# Sequence edits to a minibinder against a DUF3617 family protein

The target was a DUF3617 family protein from a Deltaproteobacteria bacterium.

Target sequence: MLTTLLVLTLSAGTAFAEWTIRNDDHNSHELLKECGGKTEDWSIAGKVTKKLSIPAGATSCKITVKKTKTTCTVKDGESCTIDGSGKISKS

Starting binder sequence: SSVSPAAVAALERLYAKLTGRQRRDLRAEARRLIRKLGVTPDDASKIDKLTDELEDFLKARGVDITPDDMTANSALALAVEVYAEDQ

Structure prediction before any mutation:
Amino acid sequence: MLTTLLVLTLSAGTAFAEWTIRNDDHNSHELLKECGGKTEDWSIAGKVTKKLSIPAGATSCKITVKKTKTTCTVKDGESCTIDGSGKISKS
Amino acid sequence: SSVSPAAVAALERLYAKLTGRQRRDLRAEARRLIRKLGVTPDDASKIDKLTDELEDFLKARGVDITPDDMTANSALALAVEVYAEDQ
Repeated sequence: MLTTLLVLTLSAGTAFAEWTIRNDDHNSHELLKECGGKTEDWSIAGKVTKKLSIPAGATSCKITVKKTKTTCTVKDGESCTIDGSGKISKS
Repeated sequence: SSVSPAAVAALERLYAKLTGRQRRDLRAEARRLIRKLGVTPDDASKIDKLTDELEDFLKARGVDITPDDMTANSALALAVEVYAEDQ
């Protein structure tokens, strides 16, 4: 079967756009992550920082802390911080 | 599917912090989690879940890693590697 091998080499493979979340609170937090119209539950432990993906086909993710209902929207290379009162904001 | 040089470099940075035994243990755990969670390289949210689980796995074993060491791109490259071995 003849396939277009050029596509595989020229695309240089897949990598994700990435964003960062830091939880400065001692408590863990339950989060809602919405990327490209898809929503999932997530959590982050107290005093933890994570570097996560933005799915292919999405340009941003919106993160909501369930307890405080505060949100942060991030694009490639951007960061969110949850403060000591559990409120998330762009950092 | 193929993975970019950037994702390969991310995995290589992670491996540089590990012994050969730790790399083997990480790969075995990755294989187990990929099967358990149904991870595919094109599913970013499952790759993020895999990333989180593998970070916890390494920290539980005393590996001193930062968020720049175990990233979604590291997990992506690792998943592609594991899939290539299983095929």

All structures and binding outcomes described here were predicted by computation, and none was measured in an experiment.

## Step 1: S2N

S2N left predicted affinity essentially unchanged, and the starting design remained the parent sequence. In the binder's N-terminal loop, S2 formed a backbone-to-backbone hydrogen bond with target T14. Asparagine kept it and added further hydrogen bonding to the same residue, to no evident benefit. A main-chain contact probably depended little on which small polar side chain was present.

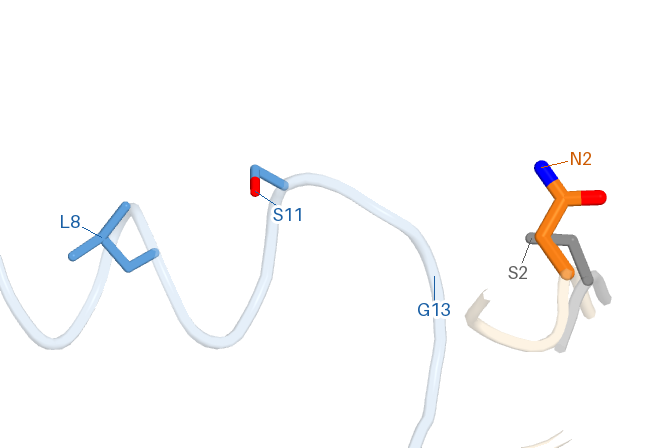
S2N beside target L8, S11 and G13, with the old side chain in gray, the new one in orange and target residues in blue. Each close-up shows one of several predicted models, with close polar atoms joined by dashes; the discussion ignores those that don't recur across predictions.

## Step 2: A6R + L26V

A6R + L26V produced a predicted gain and became the parent sequence. In helix 1 of the binder, A6 had made no lasting target contact, whereas the long, positively charged arginine lay against target A15 and formed a salt bridge with target D76. Binder position 26, in helix 2, stayed off the interface. Arginine was the likelier contributor, although the edits were not separated.

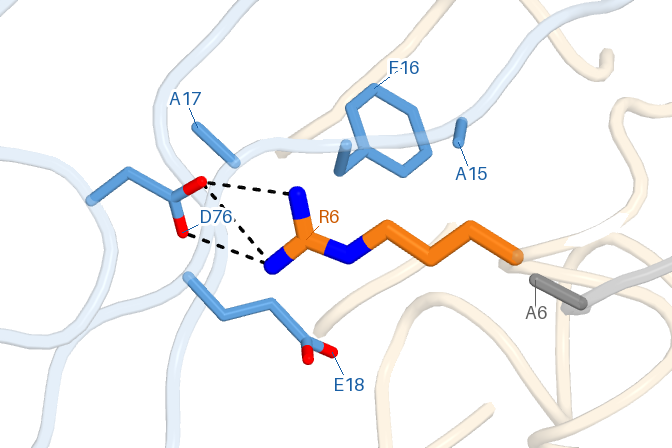
A6R with target A15, E18 and D76.

## Step 3: S2N + D52E

S2N + D52E scored level with the parent sequence and was not kept. Binder N2 still hydrogen-bonded to target T14, though no longer backbone to backbone. In helix 3, binder D52 had formed a salt bridge with target K50; the longer glutamate only grazed target W42, K50 and L52. Conserving the charge thus did not conserve the bridge, but the pair carried no clear cost.

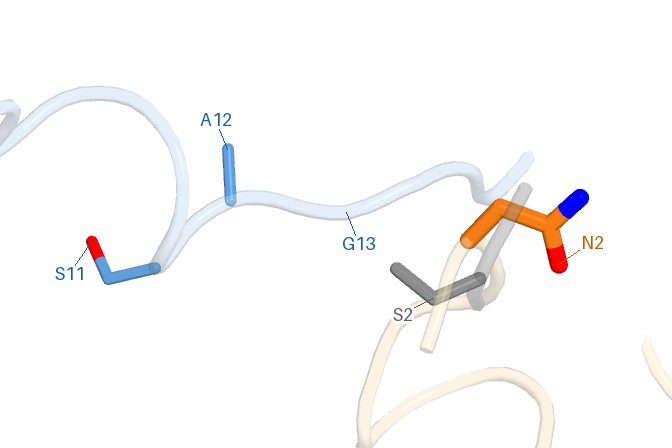
S2N near target S11, A12 and G13.

## Step 4: R6D

With R6D, predicted affinity was lower, so arginine stayed. Aspartate lost both the contact with target A15 and the salt bridge to target D76, and binder L76 also slipped away from target A15. A short, negative side chain presumably could neither span the gap nor pair with an acidic partner, which supported a real contribution from arginine.

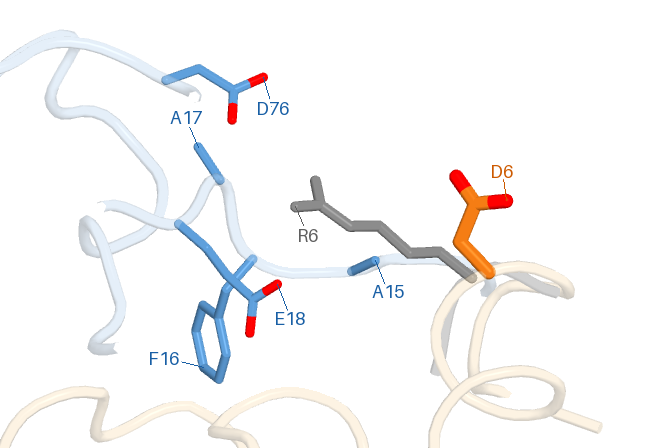
R6D alongside target A15, E18 and D76.

## Step 5: S2V + L76F

S2V + L76F came out ahead in the prediction, and both edits were carried forward. Valine gave up the backbone bond to target T14 and only brushed that residue and target G13. In helix 4, phenylalanine covered target T14, A15 and F16, as leucine had. Elsewhere, binder S4 gained packing against target T14, while binder A72 gained a backbone hydrogen bond to target K51 and contact with target L52. The binder may have settled more closely, but neither edit could be credited alone.

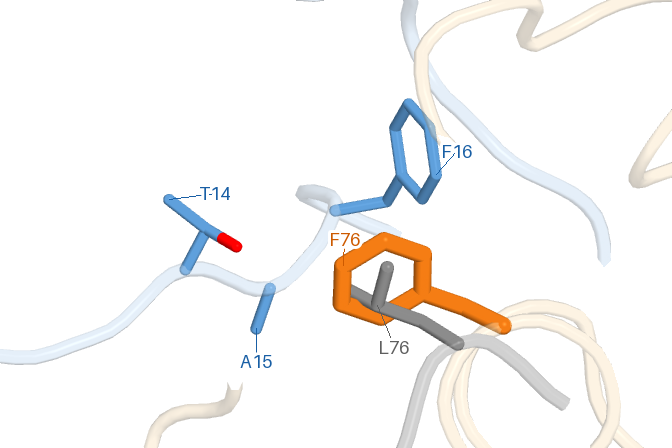
L76F against target T14, A15 and F16.

## Step 6: D68E + A72Y

D68E + A72Y caused a large predicted loss and was discarded. In the parent sequence, loop residue D68 formed a salt bridge with target K51. Binder A72, in helix 4, sat against target L52 and S53 while its backbone hydrogen-bonded to target E18 and K51. The variant could not be placed reliably on the target, so its contacts were unknown. Tyrosine plausibly overfilled a close-fitting site, though D68E could have contributed.

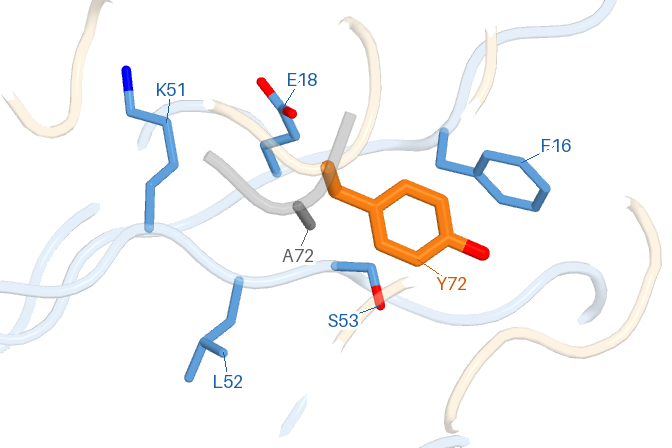
A72Y among target F16, E18, K51, L52 and S53.

## Step 7: S4M + A72H

S4M + A72H scored far below the parent sequence, which was retained. Again, no dependable binding arrangement emerged. Binder S4, in the N-terminal loop, had held target T14 through packing and both main-chain and side-chain hydrogen bonds, and methionine lacked its hydroxyl. Histidine introduced another ring in place of binder A72, which fitted the idea of crowding without isolating it.

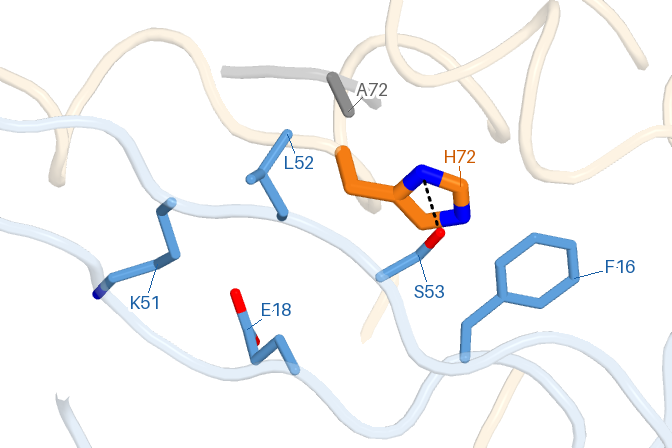
A72H with target F16, E18, K51, L52 and S53.

## Step 8: A72P

Predicted affinity was higher with A72P, which entered the parent sequence. Alanine's backbone hydrogen bonds to target E18 and K51 gave way to packing against those residues, while contact with target L52 and S53 persisted. Proline cannot donate a backbone hydrogen bond, but its compact ring probably filled the site better, and its rigidity may have steadied the beginning of helix 4.

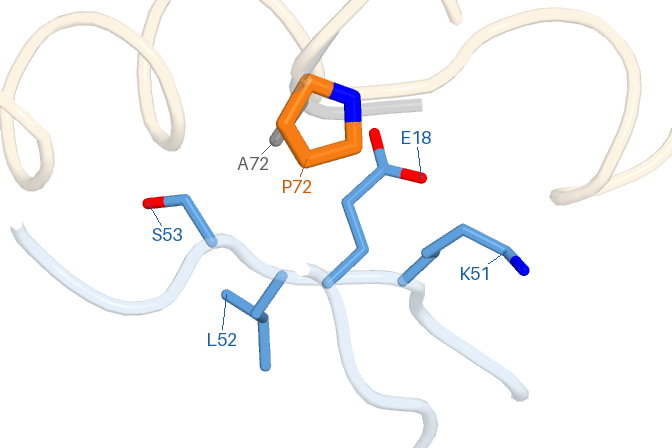
A72P beside target E18, K51, L52 and S53.

## Step 9: F76L + Y83L

F76L + Y83L, both in helix 4, scored above the parent sequence and replaced it. The restored leucine at binder position 76 touched target T14, A15 and F16, just as phenylalanine had. Binder position 83 made no persistent target contact with either side chain. The contacts did not explain the gain.

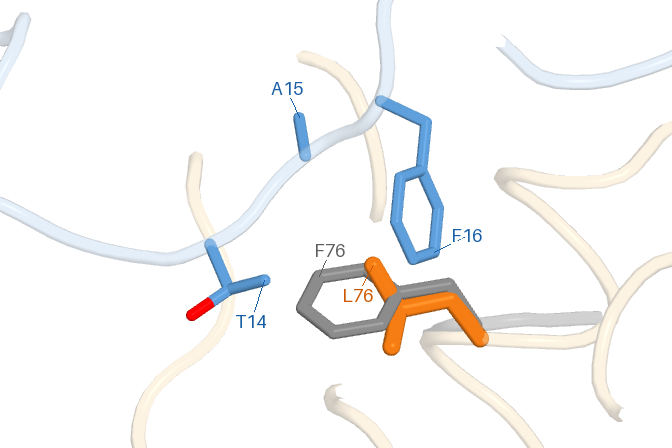
F76L next to target T14, A15 and F16.

## Step 10: L11Y + D68N

L11Y + D68N made no appreciable difference to the prediction, and neither edit was adopted. Binder position 11, in helix 1, remained outside the interface. Binder N68 replaced the salt bridge to target K51 with a hydrogen bond, and binder R6 lost a bridge that it had by then formed with target E18. A neutral polar partner appeared adequate for this lysine.

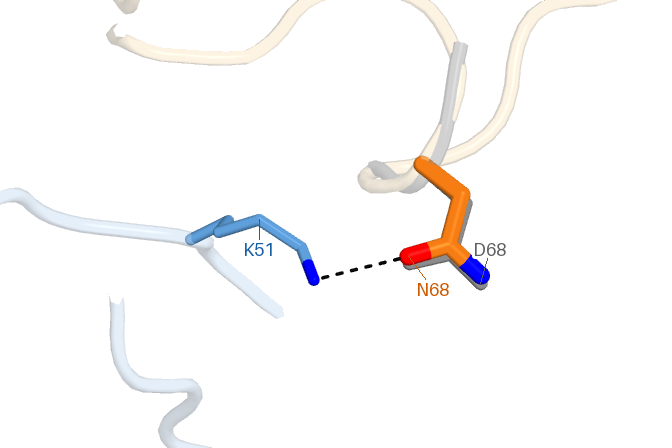
D68N and target K51.

## Step 11: P72R + N73I

P72R + N73I came out far behind in the prediction and was dropped. The variant's position on the target was too uncertain to assign contacts. In helix 4 of the parent sequence, N73 had rested against target A15, F16 and E18, hydrogen-bonding to the F16 backbone and to E18. Isoleucine could not supply the amide's bonds, and arginine was much longer than the proline it replaced. Either change, or both, might have disrupted the site.

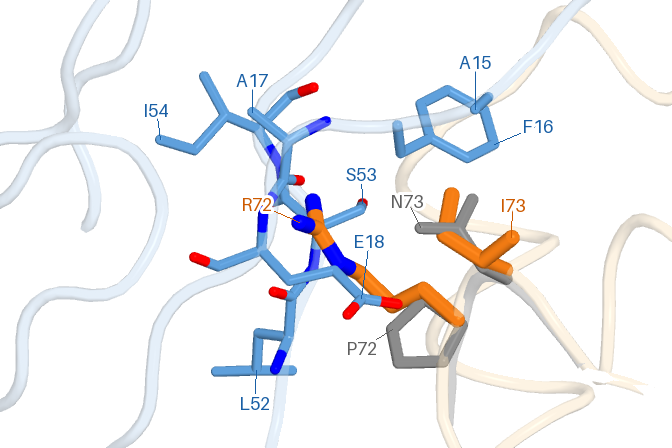
P72R + N73I laid onto the earlier design's pose, with target A15 to E18 and L52 to I54.

## Step 12: R6S + P72V

R6S + P72V gave a large predicted loss, leaving the parent sequence in place. Serine lost the salt bridges to target E18 and D76 and scarcely reached target A15. Valine contacted target F16, E18, L52 and S53 and made a backbone bond to E18, but no longer met target K51.

The changes spread: binder T71 lost target E18 and K51, binder N73 lost its packing against target F16, and binder D48 approached the like-charged target E40. A new salt bridge from binder D56 to target K50 evidently did not compensate. The share due to each edit was unresolved.

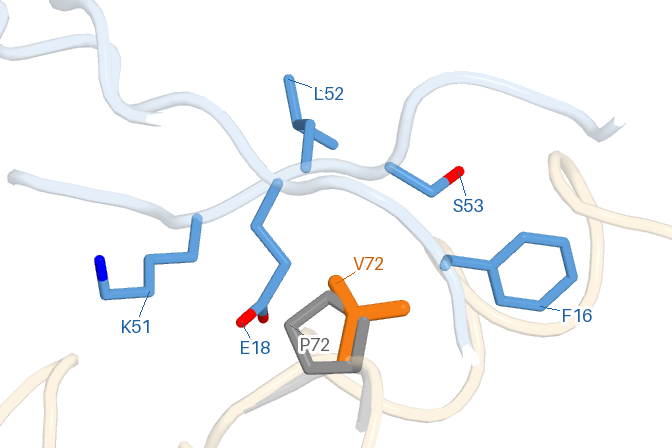
P72V among target F16, E18, K51, L52 and S53.

## Step 13: A44S + P67W

With A44S + P67W, predicted affinity held steady, and the parent sequence was kept. In helix 3, serine preserved alanine's contacts with target F16 and P55 and its backbone bond to target S53. In the loop, tryptophan extended proline's contact with target T49 to target T20 and K51. However, binder E55 lost its salt bridge to target K50, and binder T71 its hydrogen bond to target E18, perhaps offsetting the added surface.

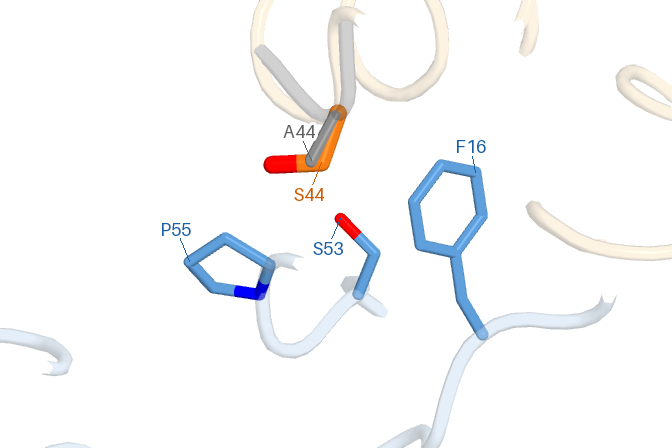
A44S near target F16, S53 and P55.

## Step 14: V2A + D68N

V2A + D68N scored on a par with the parent sequence and was set aside. Binder V2 had by now recovered the backbone bond to target T14, and alanine maintained it with some additional hydrogen bonding. Binder N68 again hydrogen-bonded to target K51 in place of the salt bridge, while binder T71 lost its bond to target E18. Both edited positions seemed tolerant.

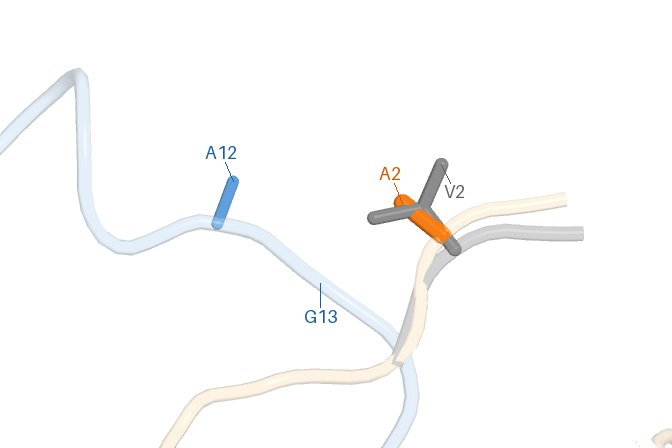
V2A beside target A12 and G13.

## Step 15: L76F

L76F alone brought neither a predicted gain nor a loss, so leucine remained. Phenylalanine kept target T14 and F16 but lost contact with target A15, and either hydrophobic side chain appeared sufficient. This variant also differed from the step 8 design only by Y83L, pointing to that edit as the source of the gain in step 9, possibly through the binder's own fold.

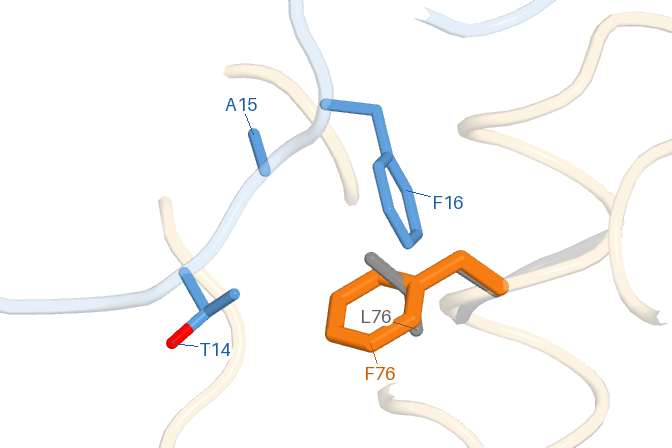
L76F with target T14, A15 and F16.

## Step 16: S45R + D68E

S45R + D68E came out about even in the prediction and was not carried forward. In helix 3, arginine turned serine's hydrogen bond with target E40 into a salt bridge. Binder E68 kept the bridge to target K51, while binder T71 lost its bond to target E18. The new charge pair may have added little because flexible, charged side chains are costly to order and to strip of water. Tolerance of D68E here also made A72Y the likelier cause of the loss in step 6.

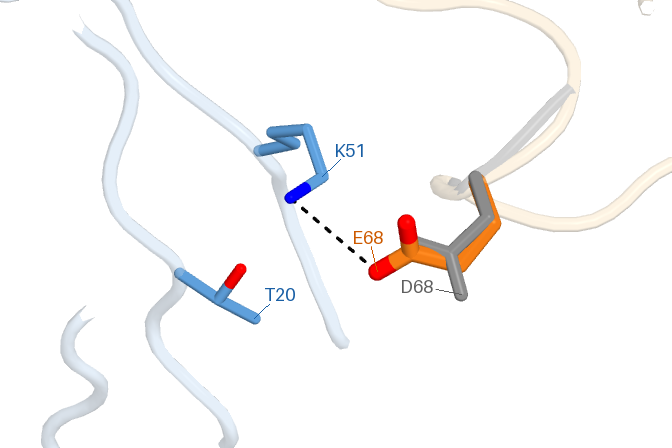
D68E near target T20 and K51.

## Step 17: A44V + I47L

A44V + I47L scored below the parent sequence and was rejected. Both helix 3 positions still touched target F16, and valine also retained target P55, but its backbone bond to target S53 disappeared. Binder S4 lost its side-chain bond to target T14, binder S45 its bond to target E40, and binder D48 its packing against target S53. Altered branching may have shifted the helix, although neither edit was tested alone.

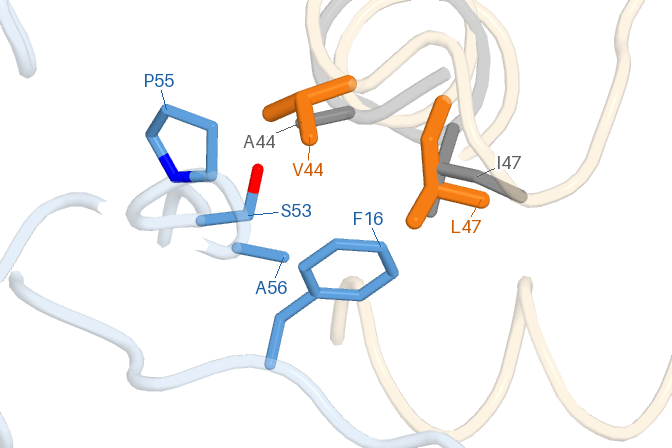
A44V + I47L against target F16, S53, P55 and A56.

## The resulting design

The best design was the parent sequence established in step 9. It carried S2V + A6R + L26V + A72P + Y83L, position 76 having returned to leucine. It scored far above the starting design, and its interface was predicted with confidence.

Final binder sequence: SVVSPRAVAALERLYAKLTGRQRRDVRAEARRLIRKLGVTPDDASKIDKLTDELEDFLKARGVDITPDDMTPNSALALAVEVLAEDQ

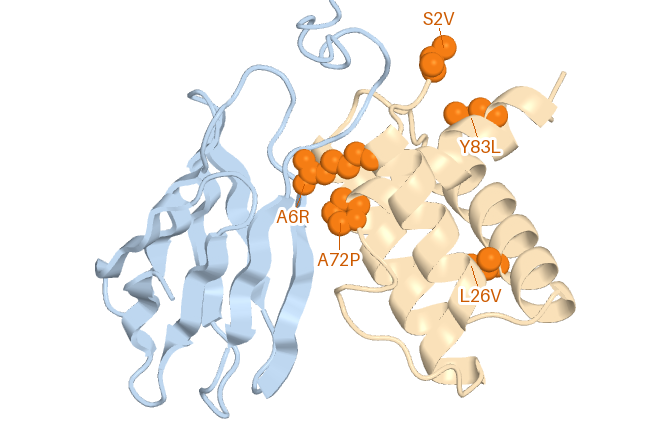
The whole final complex, with the target in pale blue, the binder in pale orange and side chains that differ from the start as orange spheres.

## What the predictions favored

The predictions favored a binder that engaged both the target loop around F16 and the target strand from T49 to S53. Binder A44, I47 and L76 supplied nonpolar surface around target F16, with leucine or phenylalanine acceptable at position 76. Binder S4 and the backbone of position 2 hydrogen-bonded to target T14, and the amide of binder N73 bonded to target F16 and E18. Between target E18 and the strand, compact, rigid proline was the best residue tried at binder position 72.

Complementary charges surrounded this center. Arginine was favored at binder position 6, facing target E18 and D76. On the acidic side, binder D48 paired with target K33, binder D52 and E55 with target K50, and binder D68 with target K51, where asparagine or glutamate also served. Away from the interface, leucine appeared preferable to tyrosine at binder position 83.

The predictions argued against aspartate at binder position 6. On the less direct evidence of paired edits, they also disfavored large or β-branched side chains at binder position 72, removal of the polar groups of S4 and N73, and reshaping A44 and I47 together.